# Side-chain edits in a minibinder against an Apibacter adventoris protein

The target was the DUF2262 domain-containing protein of Apibacter adventoris.

Target sequence: MNHMEFINNFQIKNNQLIGVMTIPNLYDSVEFSFNIEKKAADISDFKELINKSKDFIIQLDKNKISKITTFVSEEITDAAYEGIDYEYSKQDIYKLKNDLKIKRINFYNEDMIIFFESNKIFTEMKISCQMDYEFNIEDITVG

Starting binder sequence: HRPLTPEERERQLNVVRAPQLKFKAEDLQEEYERNLRGERGLSLAEQQAFEDDIAFLRRMAEYYAERNGGATFVYRKEDKQ

The two are predicted to dock like this:
């Protein structure tokens, strides 16, 4: 129901369909883009990608988001303490996990990039998670 | 893309090291202040341990903040065994 409504609030620029969406019960406002390889004239050119992404968003519940943010937080924290003579704990991972909020999702034909913000820890930085439509994480970048 | 040299890899790791260590130091400082206000307080040894950890983390966060290389790949599926 709610995800059908974001289709009515869109802008097409540079072969992208751009707007804002809601992820039910979790996020009131998430930026999105749909990106295709062909020239775009109107919303109908994005129909297949929108349907694919809609199926993904329906599955993106609290459990899925928690698994993603746990994995992202573990990988970043492990990297941050790698080679440092200081012991960290699961509490450090949890602190980052709780600071992650989905800000934007860029959908592509075969995958997507989820952008997180971390306002307390990684202020003014981007955390990007590349993921396929089967919820497999392909890479994580910070910068 | 090509493999990074060890030096390039270290500069990339510093991108995540600096913010995480800075936050950890801030988190420990808050815990330290809470414990000092608590009914039990802290022993001198406990106070020194907090101060040593906080000072170390702040020094390292500053060191890494001056020596970072911009965006970094923290995880890549292709690189994991």
């Amino acid at each position: 129901m709610n995800h059908m409504e974001f289709i009515n609030n869109f802008q097409i620029k540079n072969n992208q369909l751009i707007g804002v969406m809601t992820i039910p019960n979790l996020y009131d406002s998430v930026e999105f883009s749909f990106n295709i390889e062909k020239k775009a004239a109107d919303i109908s050119d994005f129909k297949e990608l929108i349907n694919k992404s809609k199926d993904f968003i329906i599955q993106l519940d609290k459990n899925k988001i928690s698994k993603i943010t746990t994995f992202v937080s573990e990988e970043i924290t492990d990297a941050a303490y790698e080679g440092i003579d200081y012991e960290y704990s699961k509490q450090d991972i949890y602190k980052l996990k709780n600071d992650l909020k989905i800000k934007r999702i860029n959908f592509y034909n075969e995958d997507m990039i989820i952008f997180f913000e971390s306002n307390k820890i990684f202020t003014e930085m981007k955390i990007s998670c590349q993921m396929d439509y089967e919820f497999n994480i392909e890479d994580i970048t910070v910068g | 893309h090509r493999p990074l040299t060890p030096e390039e890899r270290e500069r990339q790791l510093n991108v995540v090291r600096a913010p995480q260590l800075k936050f950890k130091a801030e988190d420990l400082q808050e815990e330290y202040e809470r414990n000092l206000r608590g009914e039990r307080g802290l022993s001198l040894a406990e106070q020194q341990a907090f101060e040593d950890d906080i000072a170390f983390l702040r020094r390292m966060a500053e060191y890494y903040a001056e020596r970072n290389g911009g965006a970094t790949f923290v995880y890549r599926k292709e690189d994991k065994q």

All structures and outcomes here are computed predictions of the interface, and none was tested by experiment.

## 1. Leu21→Tyr

The candidate carrying Leu21→Tyr was strongly disfavored by the calculation. In the parent, Leu21 of the binder's first helix lay against target Tyr81 and Ile84. With tyrosine there, the binder could not be placed reliably on the target. A bulky ring with a polar tip may have fitted this nonpolar patch poorly. Leucine stayed.

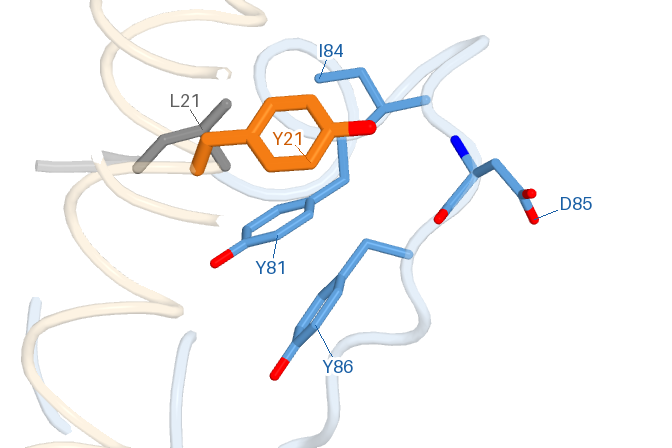
Leu21→Tyr laid onto the parent's pose near target Tyr81, Ile84, Asp85 and Tyr86, with the old side chain gray, the new one orange and target residues blue. Each close-up shows one of several predicted models, with close polar atoms joined by dashes; the text counts only contacts that most of the models share.

## 2. Leu21→Phe

Leu21→Phe was predicted to diminish binding. The ring kept leucine's partners, target Tyr81 and Ile84, and also reached Tyr86. Despite small gains elsewhere, binder Gln20 lost its hydrogen bond to target Thr77, and binder Lys24 and Asp53 drew away from target Asp92 and Tyr86, respectively. The ring seemed to fit at its neighbors' expense and was not kept.

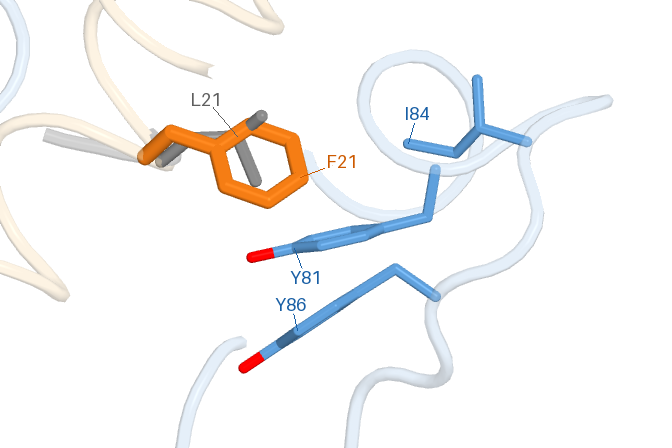
Leu21→Phe with target Tyr81, Ile84 and Tyr86.

## 3. Val74→Ile

With Val74→Ile, the modelled interface improved. This residue of the binder's strand retained its backbone hydrogen bond to target Ile140 and its contacts with Ile76 and Val142, while giving up Glu75. Binder Leu13 and Ala71 newly touched target Glu82 and Gly143, respectively. Isoleucine, β-branched like valine but larger, plausibly preserved the strand while filling the hydrophobic site better. This candidate became the parent.

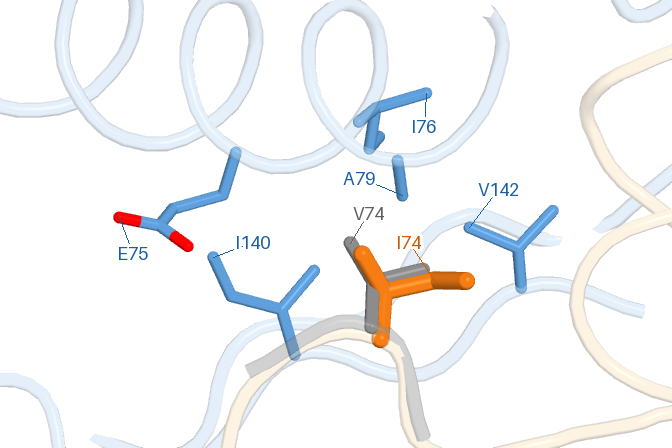
Val74→Ile with target Glu75, Ile76, Ala79, Ile140 and Val142.

## 4. Leu21→Met + Leu57→Arg

The pair Leu21→Met + Leu57→Arg was computed to be highly unfavorable. Leu21 had rested on target Tyr81, and Leu57, in the binder's second helix, on target Tyr86. The candidate yielded no trustworthy bound arrangement. Flexible or charged replacements may have disrupted the packing against these rings, but the effects of the two edits could not be separated. Both were dropped.

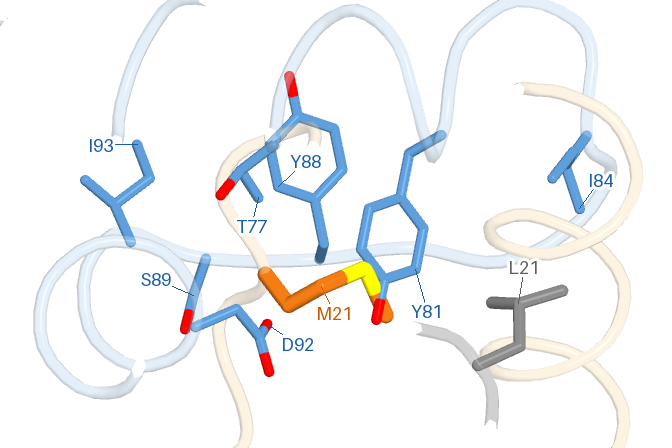
Leu21→Met laid onto the parent's pose near target Thr77, Tyr81, Ile84, Tyr88, Ser89, Asp92 and Ile93.

## 5. Phe56→Lys

The calculation favored Phe56→Lys. Phenylalanine, in the binder's second helix, had touched only target Tyr86. Lysine maintained that contact and engaged target Asp85 through both a salt bridge and a hydrogen bond to its backbone. Binder Gln20 also settled against target Thr77, and binder Met60 against target Ile84. A long cationic side chain apparently suited a loop offering an acid beside a ring, and the edit was carried forward.

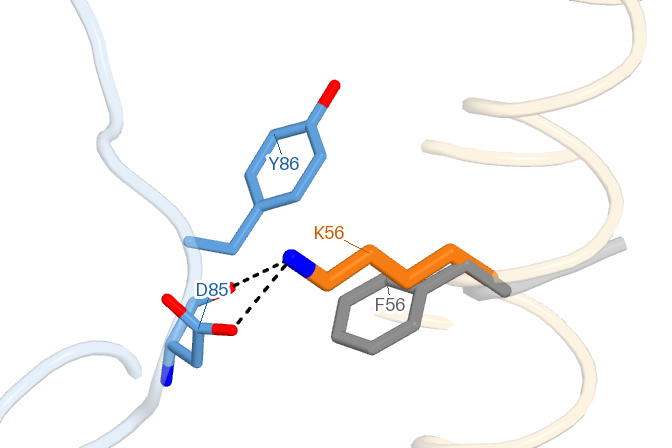
Phe56→Lys with target Asp85 and Tyr86.

## 6. Leu21→Ala

The modelled interface deteriorated with Leu21→Ala. Where leucine had bridged target Tyr81 and Ile84, alanine made no lasting contact. Binder Gln20 and Lys56 also lost packing against target Thr77 and Asp85, respectively. A methyl group was probably too short to cover the patch, and the parent was retained.

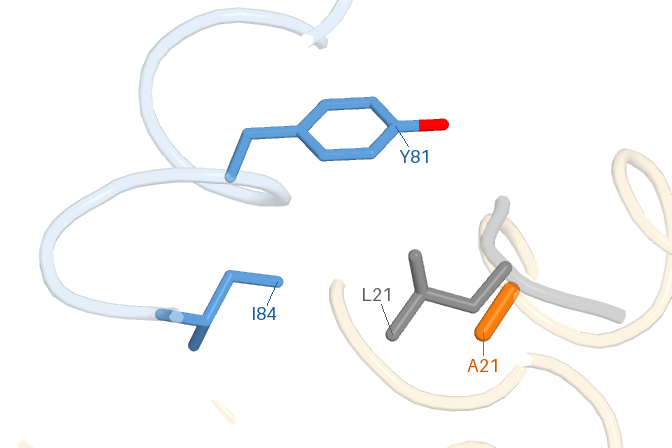
Leu21→Ala with target Tyr81 and Ile84.

## 7. Leu13→Ile

Leu13→Ile was computed to be unfavorable. Leucine, in the binder's first helix, had leaned on target Ala79, which isoleucine only grazed. The two are equal in size, but isoleucine branches closer to the backbone, which may have held its bulk away from this small partner. The edit was discarded.

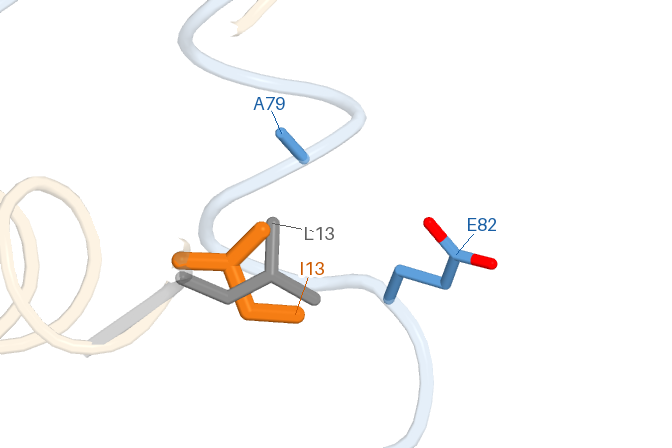
Leu13→Ile with target Ala79 and Glu82.

## 8. Arg17→Asn

Arg17→Asn was predicted to diminish binding sharply. From the binder's first helix, arginine had stretched across target Ala80 and Ile84 and donated a hydrogen bond to the backbone of Glu82. Asparagine retained only the Ala80 contact, and binder Lys56 slipped off target Tyr86. These losses did not by themselves establish why the penalty was so large. Arginine remained.

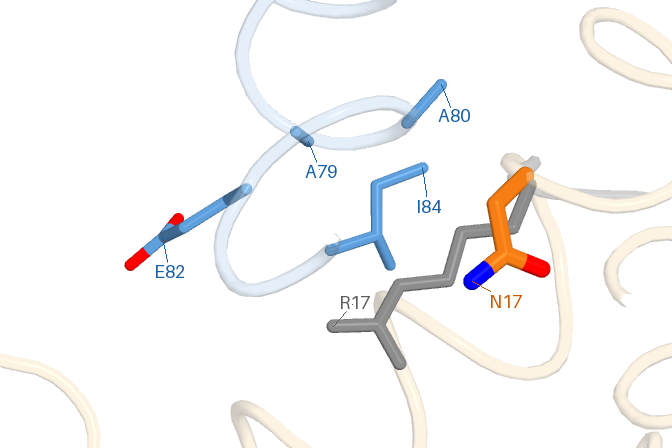
Arg17→Asn with target Ala79, Ala80, Glu82 and Ile84.

## 9. Val15→Ala

Val15→Ala left predicted binding essentially unchanged. Valine, in the binder's first helix, had met target Val142, whereas alanine merely brushed target Phe122 and Met125. Binder Met60 gained target Asp85, while binder Ala71 and Tyr75 lost target Gly143 and Asp139, respectively. Valine's contact appeared dispensable, but with no advantage to the edit, the parent stood.

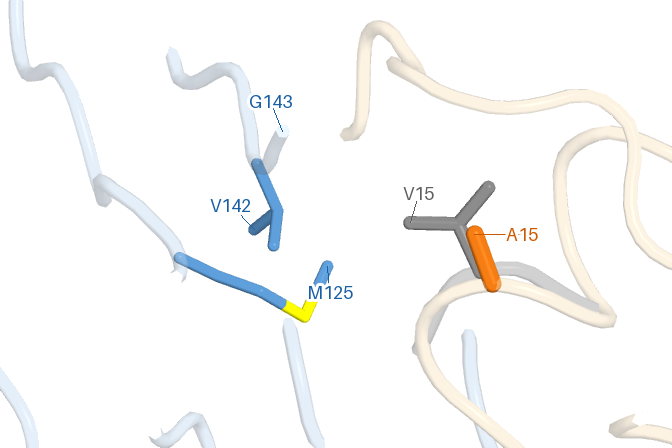
Val15→Ala with target Met125, Val142 and Gly143.

## 10. Arg17→Ser

The calculation neither favored nor disfavored Arg17→Ser, and arginine was kept. Like asparagine, serine gave up target Ile84 and Glu82, and binder Lys56 again left target Tyr86. Serine, however, both touched target Ala80 and hydrogen-bonded to its backbone, while binder Pro19 gained target Ile121. Arginine's reach was therefore not essential. A hydrogen bond to the target backbone, which arginine and serine made and asparagine lacked, may have mattered more.

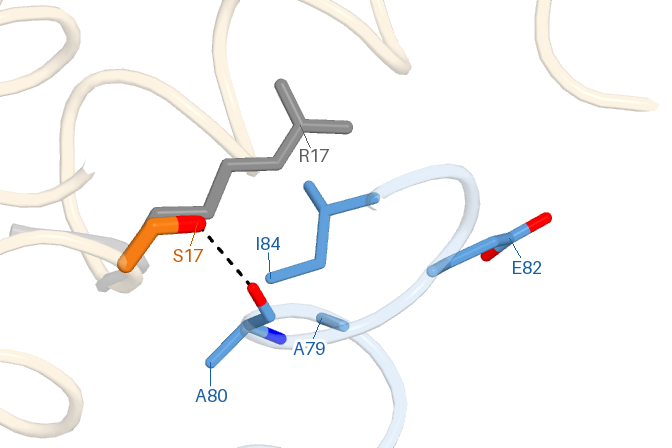
Arg17→Ser with target Ala79, Ala80, Glu82 and Ile84.

## 11. Pro19→Met

On introducing Pro19→Met, the modelled interface deteriorated severely. Methionine preserved proline's contact with target Phe122 and added Met125, though binder Gln20 and Ala71 lost packing against target Thr77 and Gly143, respectively. These modest shifts did not explain so large a decline. Proline may have shaped the binder's first helix in a way that positioned its neighbors, and it was retained.

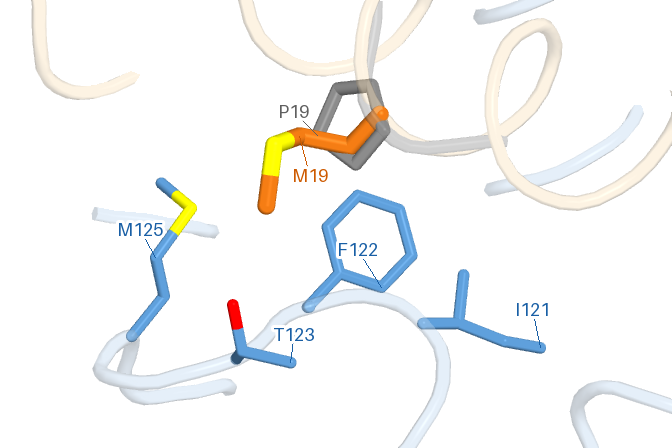
Pro19→Met with target Ile121, Phe122, Thr123 and Met125.

## 12. Phe23→Val

Phe23→Val was computed to be roughly neutral. The ring, on the binder's first helix, had spanned target Lys95, Lys120 and Ile121, of which valine reached only Ile121. Binder Pro19 also picked up Ile121, while binder Val15 and Ala71 parted from target Val142 and Gly143, respectively. Covering the isoleucine seemed sufficient, with the flexible lysines adding little. The parent did not change.

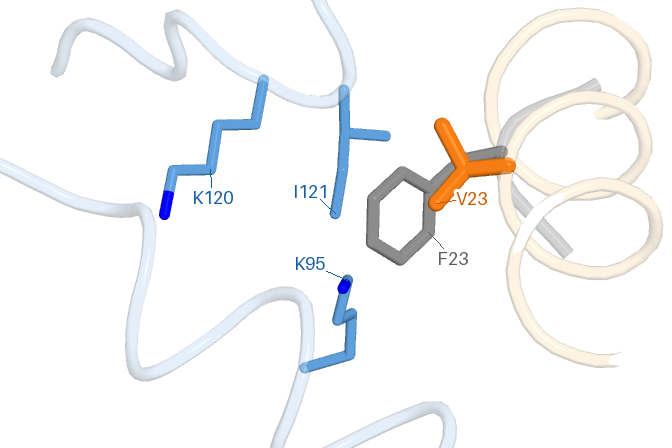
Phe23→Val with target Lys95, Lys120 and Ile121.

## 13. Lys56→Glu

Lys56→Glu was disfavored by the calculation. Lysine's salt bridge and hydrogen bond to target Asp85 disappeared, along with its contact with Tyr86, and glutamate found no stable partner. Binder Met60 also lost target Ile84. A carboxylate would be expected to repel Asp85 and could not donate a hydrogen bond to its backbone. Lysine stayed.

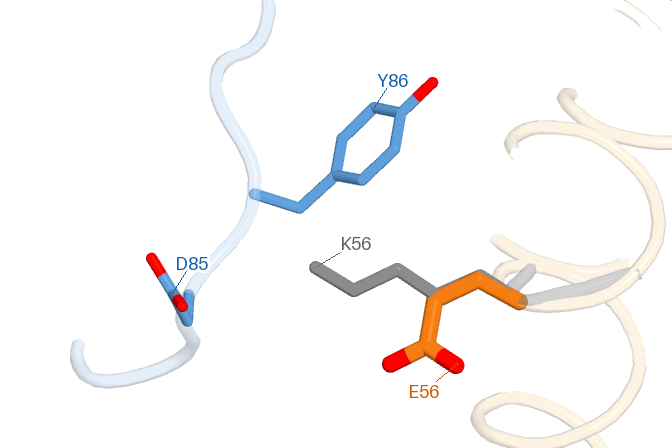
Lys56→Glu with target Asp85 and Tyr86.

## 14. Leu21→Gln

Leu21→Gln was predicted to diminish binding greatly. Leucine's fit against target Tyr81 and Ile84 gave way to a complex too uncertain to interpret. Glutamine is of similar size, so its polar amide was the likelier problem. Together with the aromatic and alanine edits, this suggested that the site required both moderate bulk and a nonpolar surface. The edit was set aside.

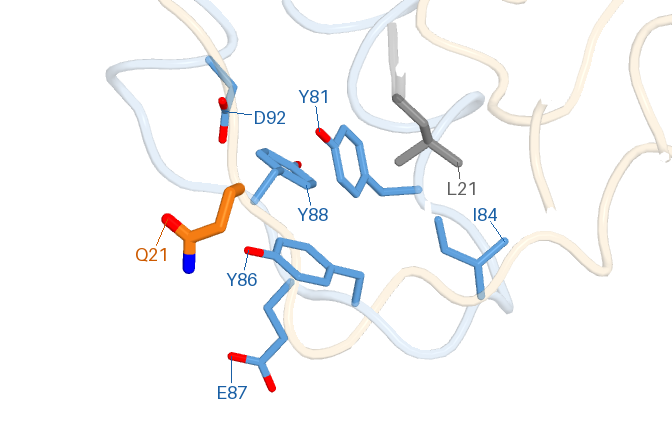
Leu21→Gln laid onto the parent's pose near target Tyr81, Ile84, Tyr86, Glu87, Tyr88 and Asp92.

## 15. Met60→Ile

The calculation disfavored Met60→Ile. Methionine, in the binder's second helix, had lain across target Ile84 and Tyr86, but isoleucine touched Ile84 alone. Binder Lys56 lost Tyr86 as well, and binder Gln20 lost target Phe122. The longer, unbranched side chain probably followed the target's loop more closely, and it was kept.

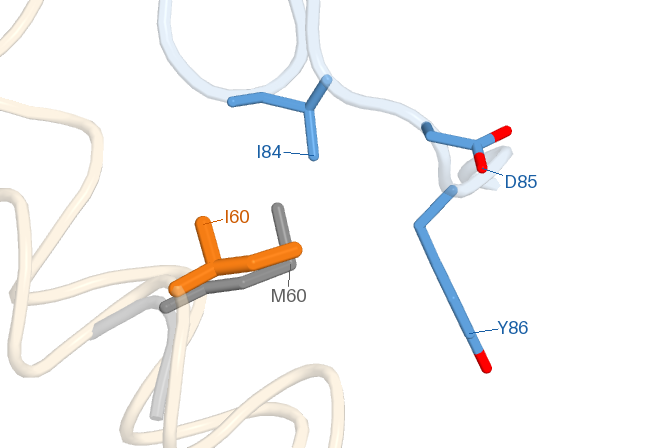
Met60→Ile with target Ile84, Asp85 and Tyr86.

## 16. Lys56→Arg

With Lys56→Arg, the modelled interface held about level. Arginine reproduced the salt bridge to target Asp85 and the hydrogen bond to its backbone, but no longer touched Tyr86. This supported the inference that a positive hydrogen-bond donor facing Asp85 counted for more here than contact with the ring. The parent kept its lysine.

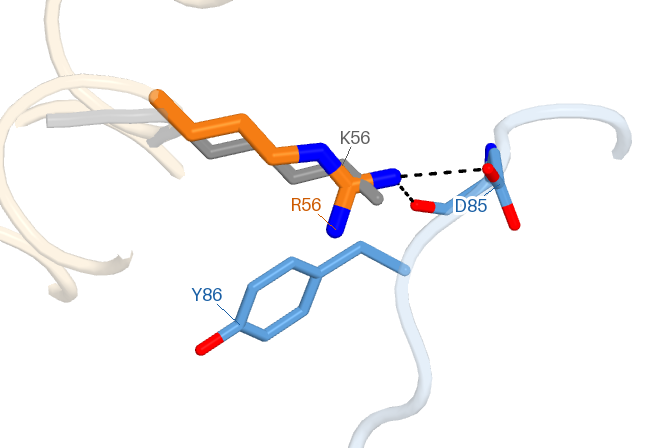
Lys56→Arg with target Asp85 and Tyr86.

## 17. Val16→Phe + Leu28→Ala

Val16→Phe + Leu28→Ala, both in the binder's first helix, was strongly disfavored by the calculation. Valine had nestled among target Ile76, Ala79, Ala80, Phe122 and Val142, and phenylalanine lost Ile76 and Val142. Alanine gave up leucine's faint contact with target Tyr86. Some contacts formed elsewhere, but binder Gln20 lost packing against target Thr77 and Ala80. The ring may have been too large for valine's pocket, although neither edit was tested alone. Neither was kept.

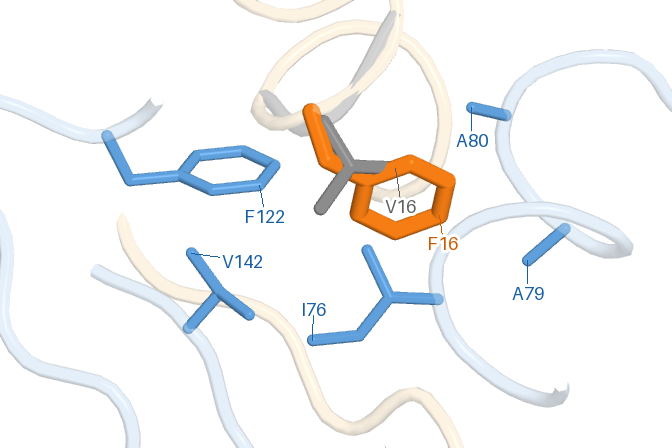
Val16→Phe with target Ile76, Ala79, Ala80, Phe122 and Val142.

## 18. Gln20→Leu + Arg76→His

Together, Gln20→Leu + Arg76→His were predicted to boost binding. Leucine, in the binder's first helix, surrendered glutamine's hydrogen bond and packing with target Thr77, kept Ala80 and Phe122, and added Ile76 and Ile121. Histidine, on the binder's strand, only skimmed target Glu138 and Asp139, as arginine had.

The strand also shifted. The backbone hydrogen bond to target Val142 passed from binder Thr72 to Phe73, which now touched target Ala79, while binder Ile74 left target Ile76. Fuller hydrophobic burial at position 20 was a plausible cause of the gain, but the edits were not separated. Both were carried forward.

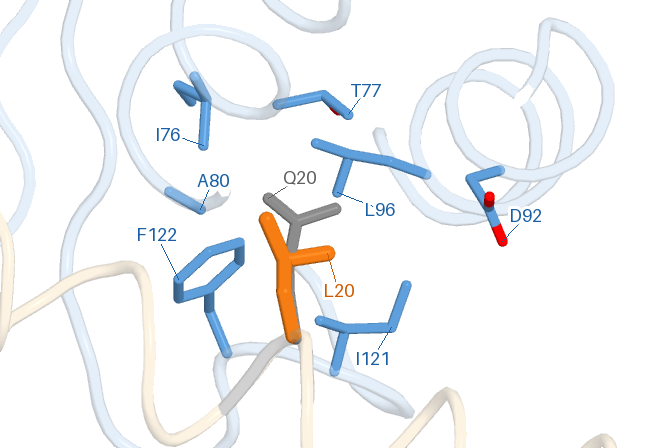
Gln20→Leu with target Ile76, Thr77, Ala80, Asp92, Leu96, Ile121 and Phe122.

## The resulting design

The best design overall carried Gln20→Leu + Phe56→Lys + Val74→Ile + Arg76→His. Its interface was modelled with confidence and was computed to be far more favorable than that of the starting binder.

Final binder sequence: HRPLTPEERERQLNVVRAPLLKFKAEDLQEEYERNLRGERGLSLAEQQAFEDDIAKLRRMAEYYAERNGGATFIYHKEDKQ

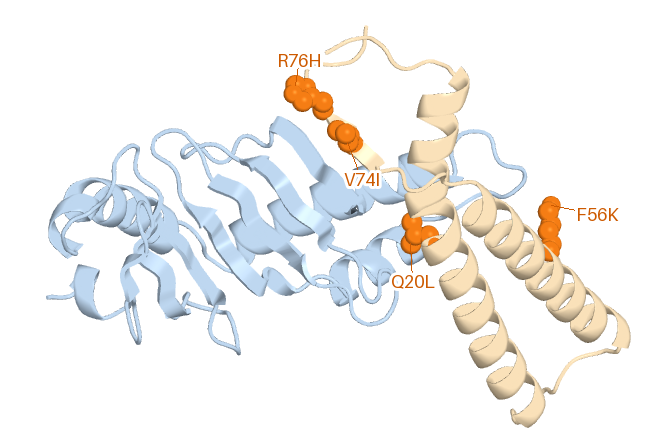
The whole final complex, with the target pale blue, the binder pale orange and side chains that differ from the start as orange spheres.

## What the predictions favored for this target

The predictions favored a first helix with closely fitting aliphatic side chains. Binder Val16 and Leu20 occupied the hydrophobic surface around target Ile76, Ala80 and Phe122, though each was edited only as part of a pair. Leucine was preferred at position 21, against target Tyr81 and Ile84, and at position 13, against target Ala79. Pro19 was best left in place. Position 17 accepted arginine or serine, both hydrogen-bonded to the target backbone, while positions 15 and 23 tolerated smaller nonpolar residues.

On the binder's second helix, the calculation favored a positive charge at position 56, facing target Asp85, and methionine at position 60, beside target Ile84. The binder's strand paired by backbone hydrogen bonds with target Glu138, Ile140 and Val142, and isoleucine was preferred to valine at position 74. Salt bridges from binder Arg9, Lys24 and Asp27 to target Glu82, Asp92 and Lys95, respectively, appeared in the final model but were never probed by an edit.

The calculations argued against aromatic, polar or very small residues at binder position 21, isoleucine at 13 or 60, asparagine at 17, methionine at 19 and a negative charge at 56. Reaching an additional target residue, as Phe21 and Met19 did, was no guarantee of better predicted binding.